Student: The target is N(G),N(G)-dimethylarginine dimethylaminohydrolase.

Target sequence: MKFNRAIVREPGRSLIDGLTSLDLGRPDYETALRQHRAYVAAMQRCGLEVIVLPPDEAHPDSTFVEDVALLTRNGAIITRPGAPSRRGETAGMAGVLSSYFDRIERIEPPGTIDGGDIMKVGDHFYIGLSRRTNEAGARQMIAHLEGMGLSGSTIPVDKVLHLKTGVSYLERNVMAVSGEFVGHPAFDGFHILVLPEDEPYAAGCTWFNERVFMPAGFPKSRRLIASAGYEVVALEMSEFQKLEGGLGCLSLRF

Starting nanobody sequence: EVQLVESGGGLVQPGGSLRLSCAASGFSLESLPVIGWVRRAPGKGEELVARLNFLFDSTSYADSVKGRFTISADISKNTAYLQMNSLRVEDTAVYYCARVINFTEGEPPEYDYWGQGTLVTVSS

Here is the predicted structure of the unmutated complex.
């Protein structure tokens, strides 16, 4: 698997009003912008062409662009985010994606699904059933995937926001896992990197062609991932962490 | 007992070649998963000159040796190699093979060393 491109959306000033269940304070816009630009620069150093969409001030959470689409080798599927305040974020995404995909499908009411609940493992997609992703949304997504020659299955998500809040697939049969997903039978066939209990946010890491981007400030997780053979790129993520956003949430990769 | 044993060092003239070997015992070499060749010269710190990543079948090299050095492995012999061509006086050092246990962009790598090293001297 190799990524050549990423789509990101620059955070808007409205980011400070983003959704969160955490009590970590409000994001600082200037710091978040600096962190986002460092993330883009890191992707460019990995050889990716990065398409930077302008801020969407009407949608505080719109920088978390992963939630609004799923990109596959055989087409794109525009999601229907679970939070009502995020549903307008999908506007214009078909136009952006039409430059890269001939086939674009959508999730329709009453289905809801956030892209953060969808973990790609080869041609199979694990879909978290969460507060943001309901059964109807998951069923529609699986139907679209099957129409594209792919497959999907569901996993309950009880404690964290999204499936990929607690687990990341790092390619080559390796997963980074935290919290409620440690020891989960759906993952029995994988090589599991169990993250330390005091570093659960580090599960929001993202694979890029032998490199793993992870949040800075988690030295135990960094050593664990690096010792498994990955080059680690540690990035400051403090302002996105306040909104329960990880590195994967900030981009659509293809 | 887990060991890495380096060999193949010696005296060579500038422009010459040497092949270093790193024989592993007590474990399978590919289980590391990253092995590196590290050199130490007087007055200089450690330099990771080459590494081989068994998970991705990939190699990388320090700028000082790119195009001249090649890391490889023969899994059936449980041995890694460093082919050193177009040697220069500044390549004079003790060479160690080691497991690379931490590699983070912008930070020095970390190693486990298990052997004594092998001396390479490049001089007329």

Tutor: All structures and binding effects here are computed, not measured.

Student: Numbering sequentially along each chain, take V100I+F103A in the binder's CDR3. V100 has no steady target contact, while F103 rests on target E231 and pairs backbones with target V232. Is predicted binding increased, decreased, or unchanged?

Tutor: Increased, so this variant becomes the template for further substitutions. I100 makes no steady contact, and A103 only grazes E231 and V232. Binder I101 trades its hydrogen bond to target S227 for packing against R223 and A226, and binder N102 gains a hydrogen bond to target G229. The loop may be resettling, though neither substitution can be credited alone.

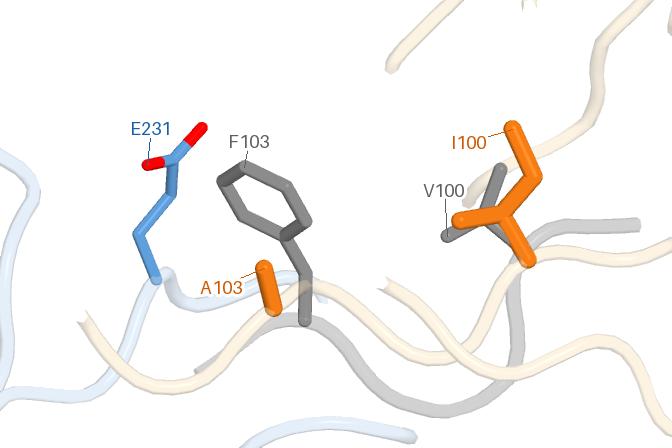
V100I+F103A near target E231, with old side chains gray, new ones orange and target residues blue. Each close-up shows one of several predicted models, with close polar atoms joined by dashes; the text follows the consensus of the predictions, so the two can differ.

Student: Binder L55 contacts target R172, G229 and Y230, and binder I101 meets target R223 and A226. What is the net effect of L55Y+I101H?

Tutor: A large predicted loss, so the template stays. The variant cannot be placed reliably on the target, leaving no contacts to explain the result.

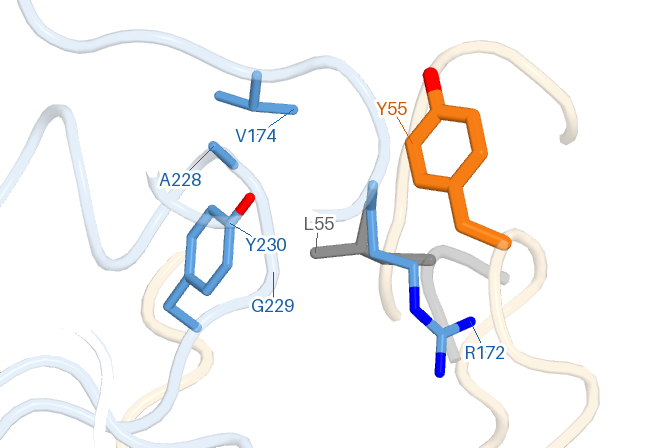
L55Y overlaid on the template's pose, with target R172, V174, A228, G229 and Y230.

Student: Binder N102 hydrogen-bonds to the target backbone at G229 and Y230 and touches E231. What would you anticipate from N102M?

Tutor: An improvement in modelled binding, and it is carried forward. M102 lies along target G229, Y230 and E231 and forms a backbone hydrogen bond with A226. Binder D112 also gains a salt bridge to target R223. Methionine's long, flexible, nonpolar side chain probably covers this surface better than a short amide.

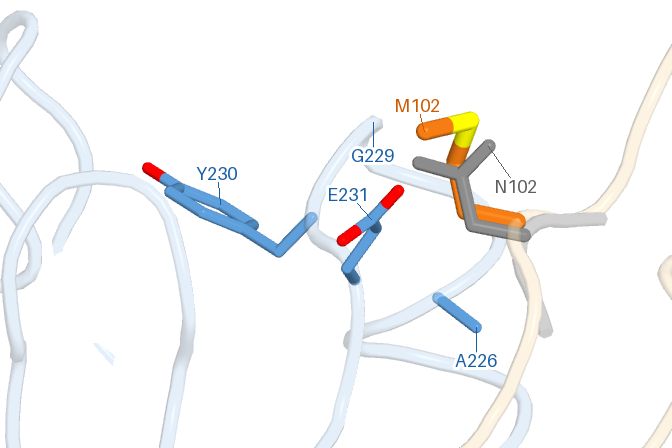
N102M beside target A226, G229, Y230 and E231.

Student: Binder L55 lies against target R172, G229 and Y230, and binder E110 forms salt bridges with target R222 and R223. Up, down, or flat: how does L55V+E110A affect binding?

Tutor: Sharply down in the prediction, with no dependable bound arrangement. Alanine cannot form those bridges and valine has less reach than leucine, so either could be responsible.

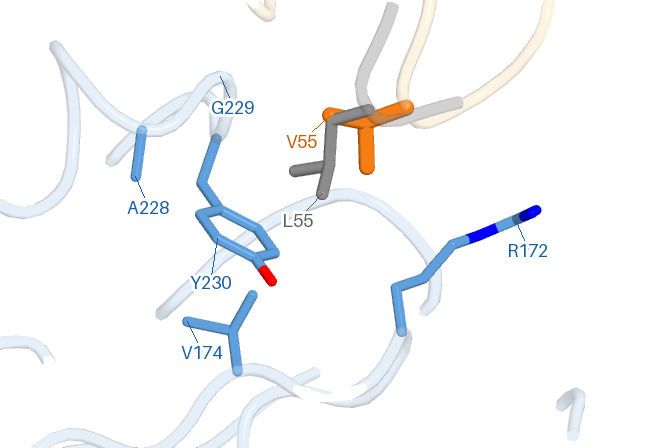
L55V with target R172, V174, A228, G229 and Y230.

Student: Judge L32F+L55F. Binder L32, in CDR1, only brushes target S227, while L55, in CDR2, has the same partners as before. Does binding drop?

Tutor: Yes, it is predicted to drop. Binder F32 and I101 settle against target S227, while F55 touches target R172, V174 and Y230 and hydrogen-bonds to R172 through its backbone. These added contacts don't explain the loss, and the template keeps both leucines.

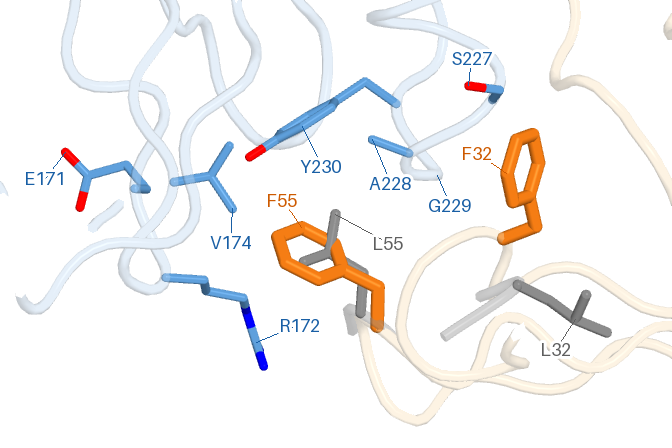
L32F+L55F among target R172, V174, S227, G229 and Y230.

Student: Binder I101 sits against target R223 and A226, and M102 spans target A226 and G229 to E231. Should I101V+M102V be considered a downgrade?

Tutor: Yes, a severe predicted downgrade, without a trustworthy placement. Both side chains stay nonpolar but become shorter, which suggests that hydrophobicity alone is not enough here.

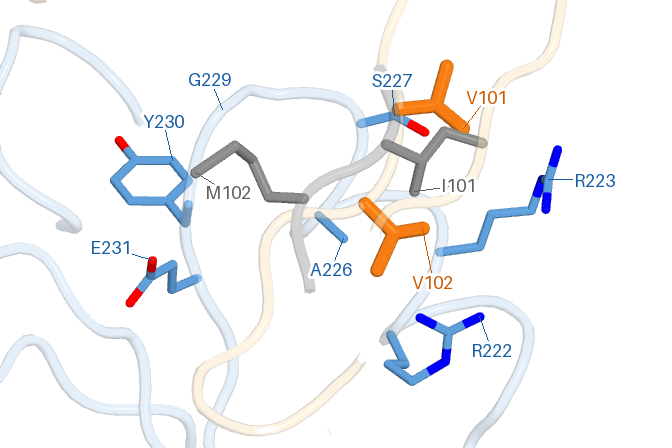
I101V+M102V overlaid on the template's pose, with target R223, A226, G229, Y230 and E231.

Student: In the binder's CDR2, N53 hydrogen-bonds to the backbone of target G229, and F56 nestles against target R172, W207, E210 and Y230. How would you classify the effect of N53L+F56D?

Tutor: Computed binding is greatly decreased, and no clear binding geometry emerges. Leucine's side chain cannot make that hydrogen bond, while aspartate removes an aromatic ring and could put negative charge near E210. Either might account for the loss.

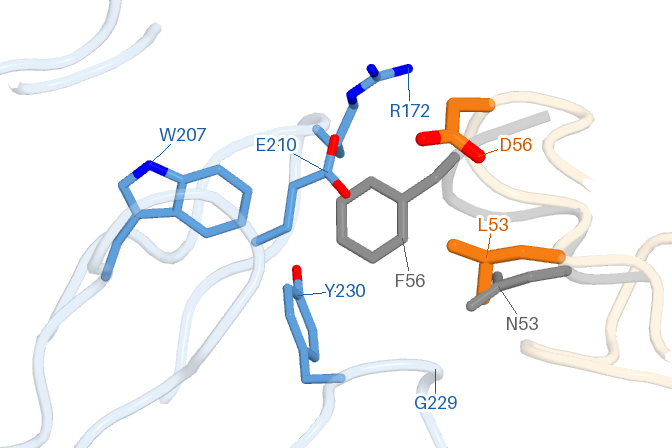
N53L+F56D overlaid on the template's pose, with target R172, W207, E210, G229 and Y230.

Student: In CDR1, binder S31 has no lasting contact, and P33 rests on target A228 and G229. What is the net effect of S31R+P33N?

Tutor: A net gain in predicted binding, making this the template. R31 reaches target H191, while N33 only skims target S227 and A228. Binder L32 now leans on A228, and binder N53 on G229. Arginine's reach or a loop freed from proline may help, but their effects cannot be separated.

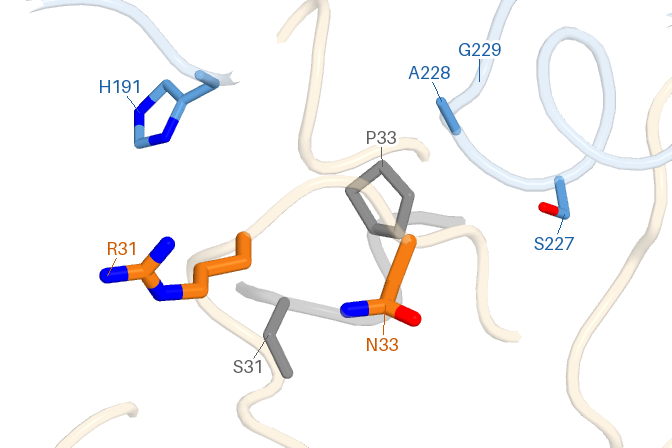
S31R+P33N near target H191, S227, A228 and G229.

Student: Binder M102 covers target A226 and G229 to E231, and A103 now pairs backbones with target V232. What would you expect from M102D+A103F?

Tutor: A steep predicted decline. D102 gives up methionine's contacts for a salt bridge with target R222, which also gains binder E107 as a partner but loses E110. F103 keeps the backbone pairing and touches target E231. Lost packing at 102 is a plausible cause, though F103 may contribute.

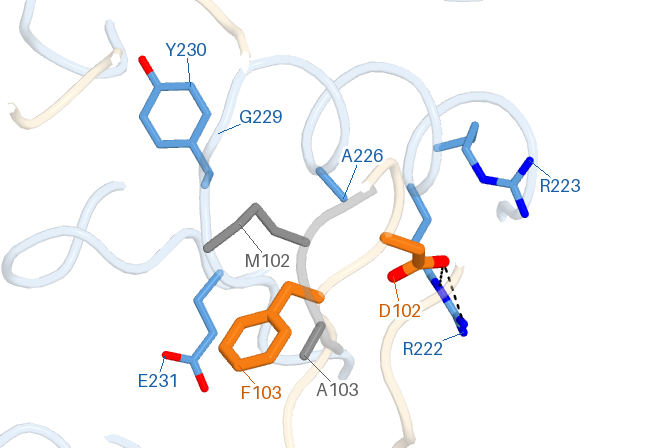
M102D+A103F with target R222, R223, A226, G229, Y230 and E231.

Student: Binder L32 touches target A228, and M102 lies on the patch just described. Is L32H+M102V up, down, or flat?

Tutor: Far down, as modelled. H32 contacts target V174, H191 and A228, hydrogen-bonding to H191, and V102 keeps most of methionine's partners. However, binder A103 loses its backbone bond to target V232, and binder T104 its packing against target R222. The cost may lie in a disturbed CDR3, although neither substitution is isolated.

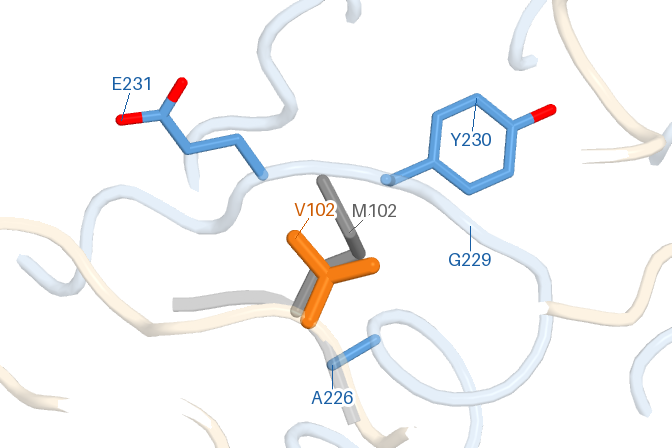
M102V beside target A226, G229, Y230 and E231.

Student: Binder T104 hydrogen-bonds to target R222 and fits against both R222 and V232. Does binding drop with T104D?

Tutor: Yes, it is expected to drop heavily, and the binder's position becomes uncertain. An acid near arginine looks attractive, but threonine's hydroxyl and methyl groups probably offer a mix of hydrogen bonding and packing that aspartate cannot match.

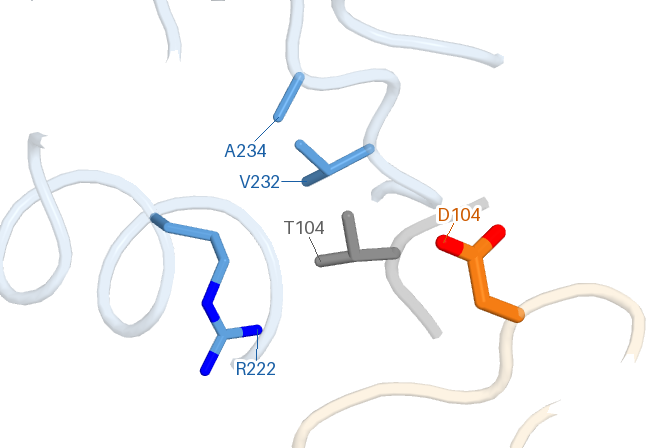
T104D overlaid on the template's pose, with target R222, V232 and A234.

Student: Binder V34 makes only glancing contact with target S227 and G229. Is V34T a downgrade from the template?

Tutor: Yes, a large computed downgrade, with no reliable docking. Such faint contacts don't explain it. Threonine is similar in shape but polar, so valine may be supporting the binder's own structure.

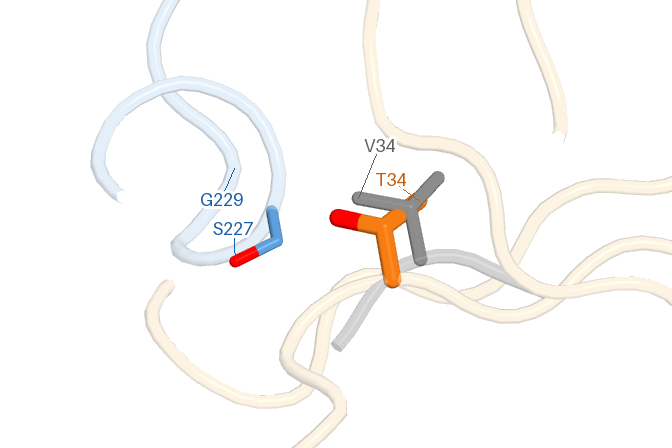
V34T near target S227 and G229.

Student: Binder L32 rests against target A228. Does L32V leave binding increased, decreased, or unchanged?

Tutor: Essentially unchanged in the prediction, so the template keeps leucine. V32 touches target H191 as well as A228, and this position apparently tolerates a smaller aliphatic side chain.

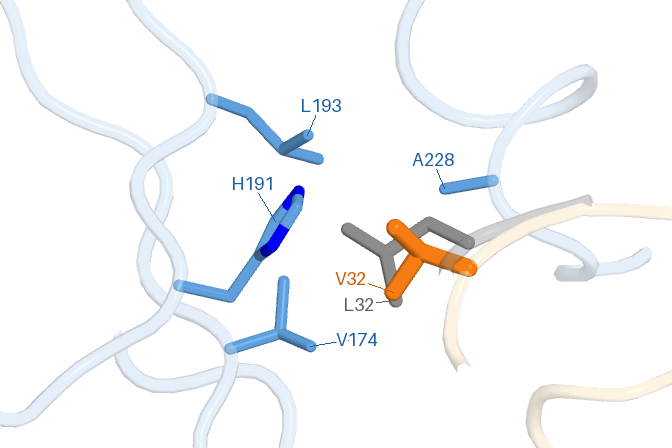
L32V with target V174, H191, L193 and A228.

Student: Binder M102 bonds to the backbone of target A226 and lies across A226, G229, Y230 and E231. What is the net effect of reverting it with M102N?

Tutor: A large net loss in predicted binding. N102 retains the A226 contacts and hydrogen-bonds to G229, but the packing along G229 to E231 disappears, as does binder A103's bond to target V232. Methionine may both cover the surface and keep the neighbouring backbone aligned.

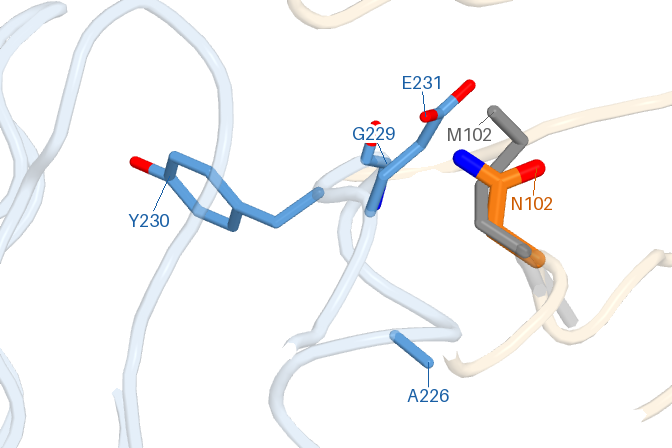
M102N beside target A226, G229, Y230 and E231.

Student: Binder E105 forms salt bridges with target R45 and R211, pairs backbones with V232 and touches V233. Binder D112 has no steady contact in this template. What would you anticipate from E105R+D112I?

Tutor: A sharp decline in modelled binding. R105 keeps the backbone bond but loses the bridges and brings positive charge close to target R45. I112 just grazes target R223, which binder I101 no longer rests against. Charge reversal is the likeliest cause, though D112I may share the blame.

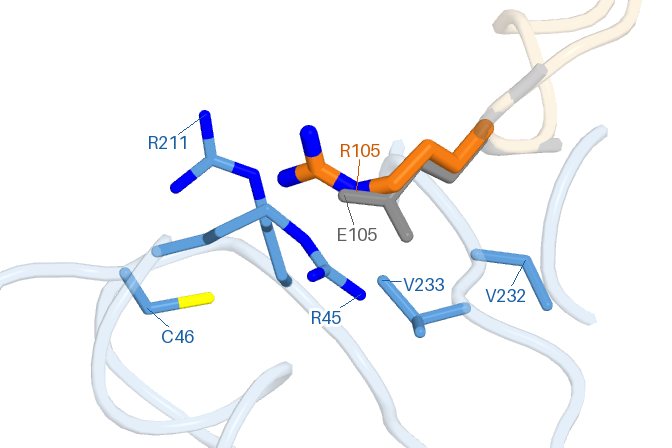
E105R among target R45, R211, V232 and V233.

Student: Binder S28 has no persistent contact, and M102 spans target A226 and G229 to E231. Up, down, or flat for S28T+M102N?

Tutor: Predicted binding goes far down. T28 likewise finds no steady partner, and N102 only brushes target A226, G229 and Y230. Binder F56 loses target E210, and binder A103 loses its bond to target V232. Since M102N alone fares similarly, S28T need not be at fault.

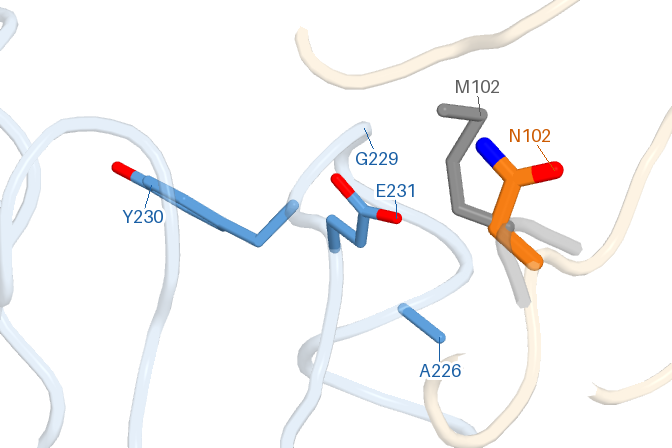
M102N with target A226, G229, Y230 and E231.

Student: Which design comes out best overall?

Tutor: The template carrying S31R+P33N+V100I+N102M+F103A, which has a confidently modelled interface and is predicted to bind far better than the start.

Its sequence: EVQLVESGGGLVQPGGSLRLSCAASGFSLERLNVIGWVRRAPGKGEELVARLNFLFDSTSYADSVKGRFTISADISKNTAYLQMNSLRVEDTAVYYCARIIMATEGEPPEYDYWGQGTLVTVSS

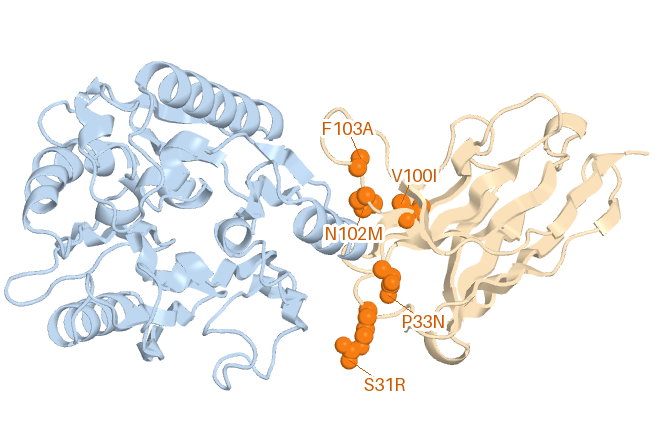
The whole final complex, with the target pale blue, the binder pale orange and side chains that differ from the start as orange spheres.

Student: What does this target want from a binder?

Tutor: The predictions favor a CDR3 that hydrogen-bonds to the target's backbone, at A226 through binder position 102 and at V232 through 103 and 105. Single substitutions give the clearest support for long, nonpolar methionine at 102, threonine at 104 and valine at 34.

Paired substitutions suggest, less firmly, keeping binder E105 and E110 acidic to face the target's arginines, I101 and L55 aliphatic, F56 aromatic, and N53 able to hydrogen-bond to target G229. They also favor binder R31 together with N33, and a small A103 together with I100. Position 32 accepts leucine or valine.

The predictions argue against short or polar side chains at binder 102, aspartate at 104, threonine at 34 and, probably, positive charge at 105. Above all, they favor preserving CDR3's packing and backbone pairing over adding a salt bridge or hydrogen bond at their expense.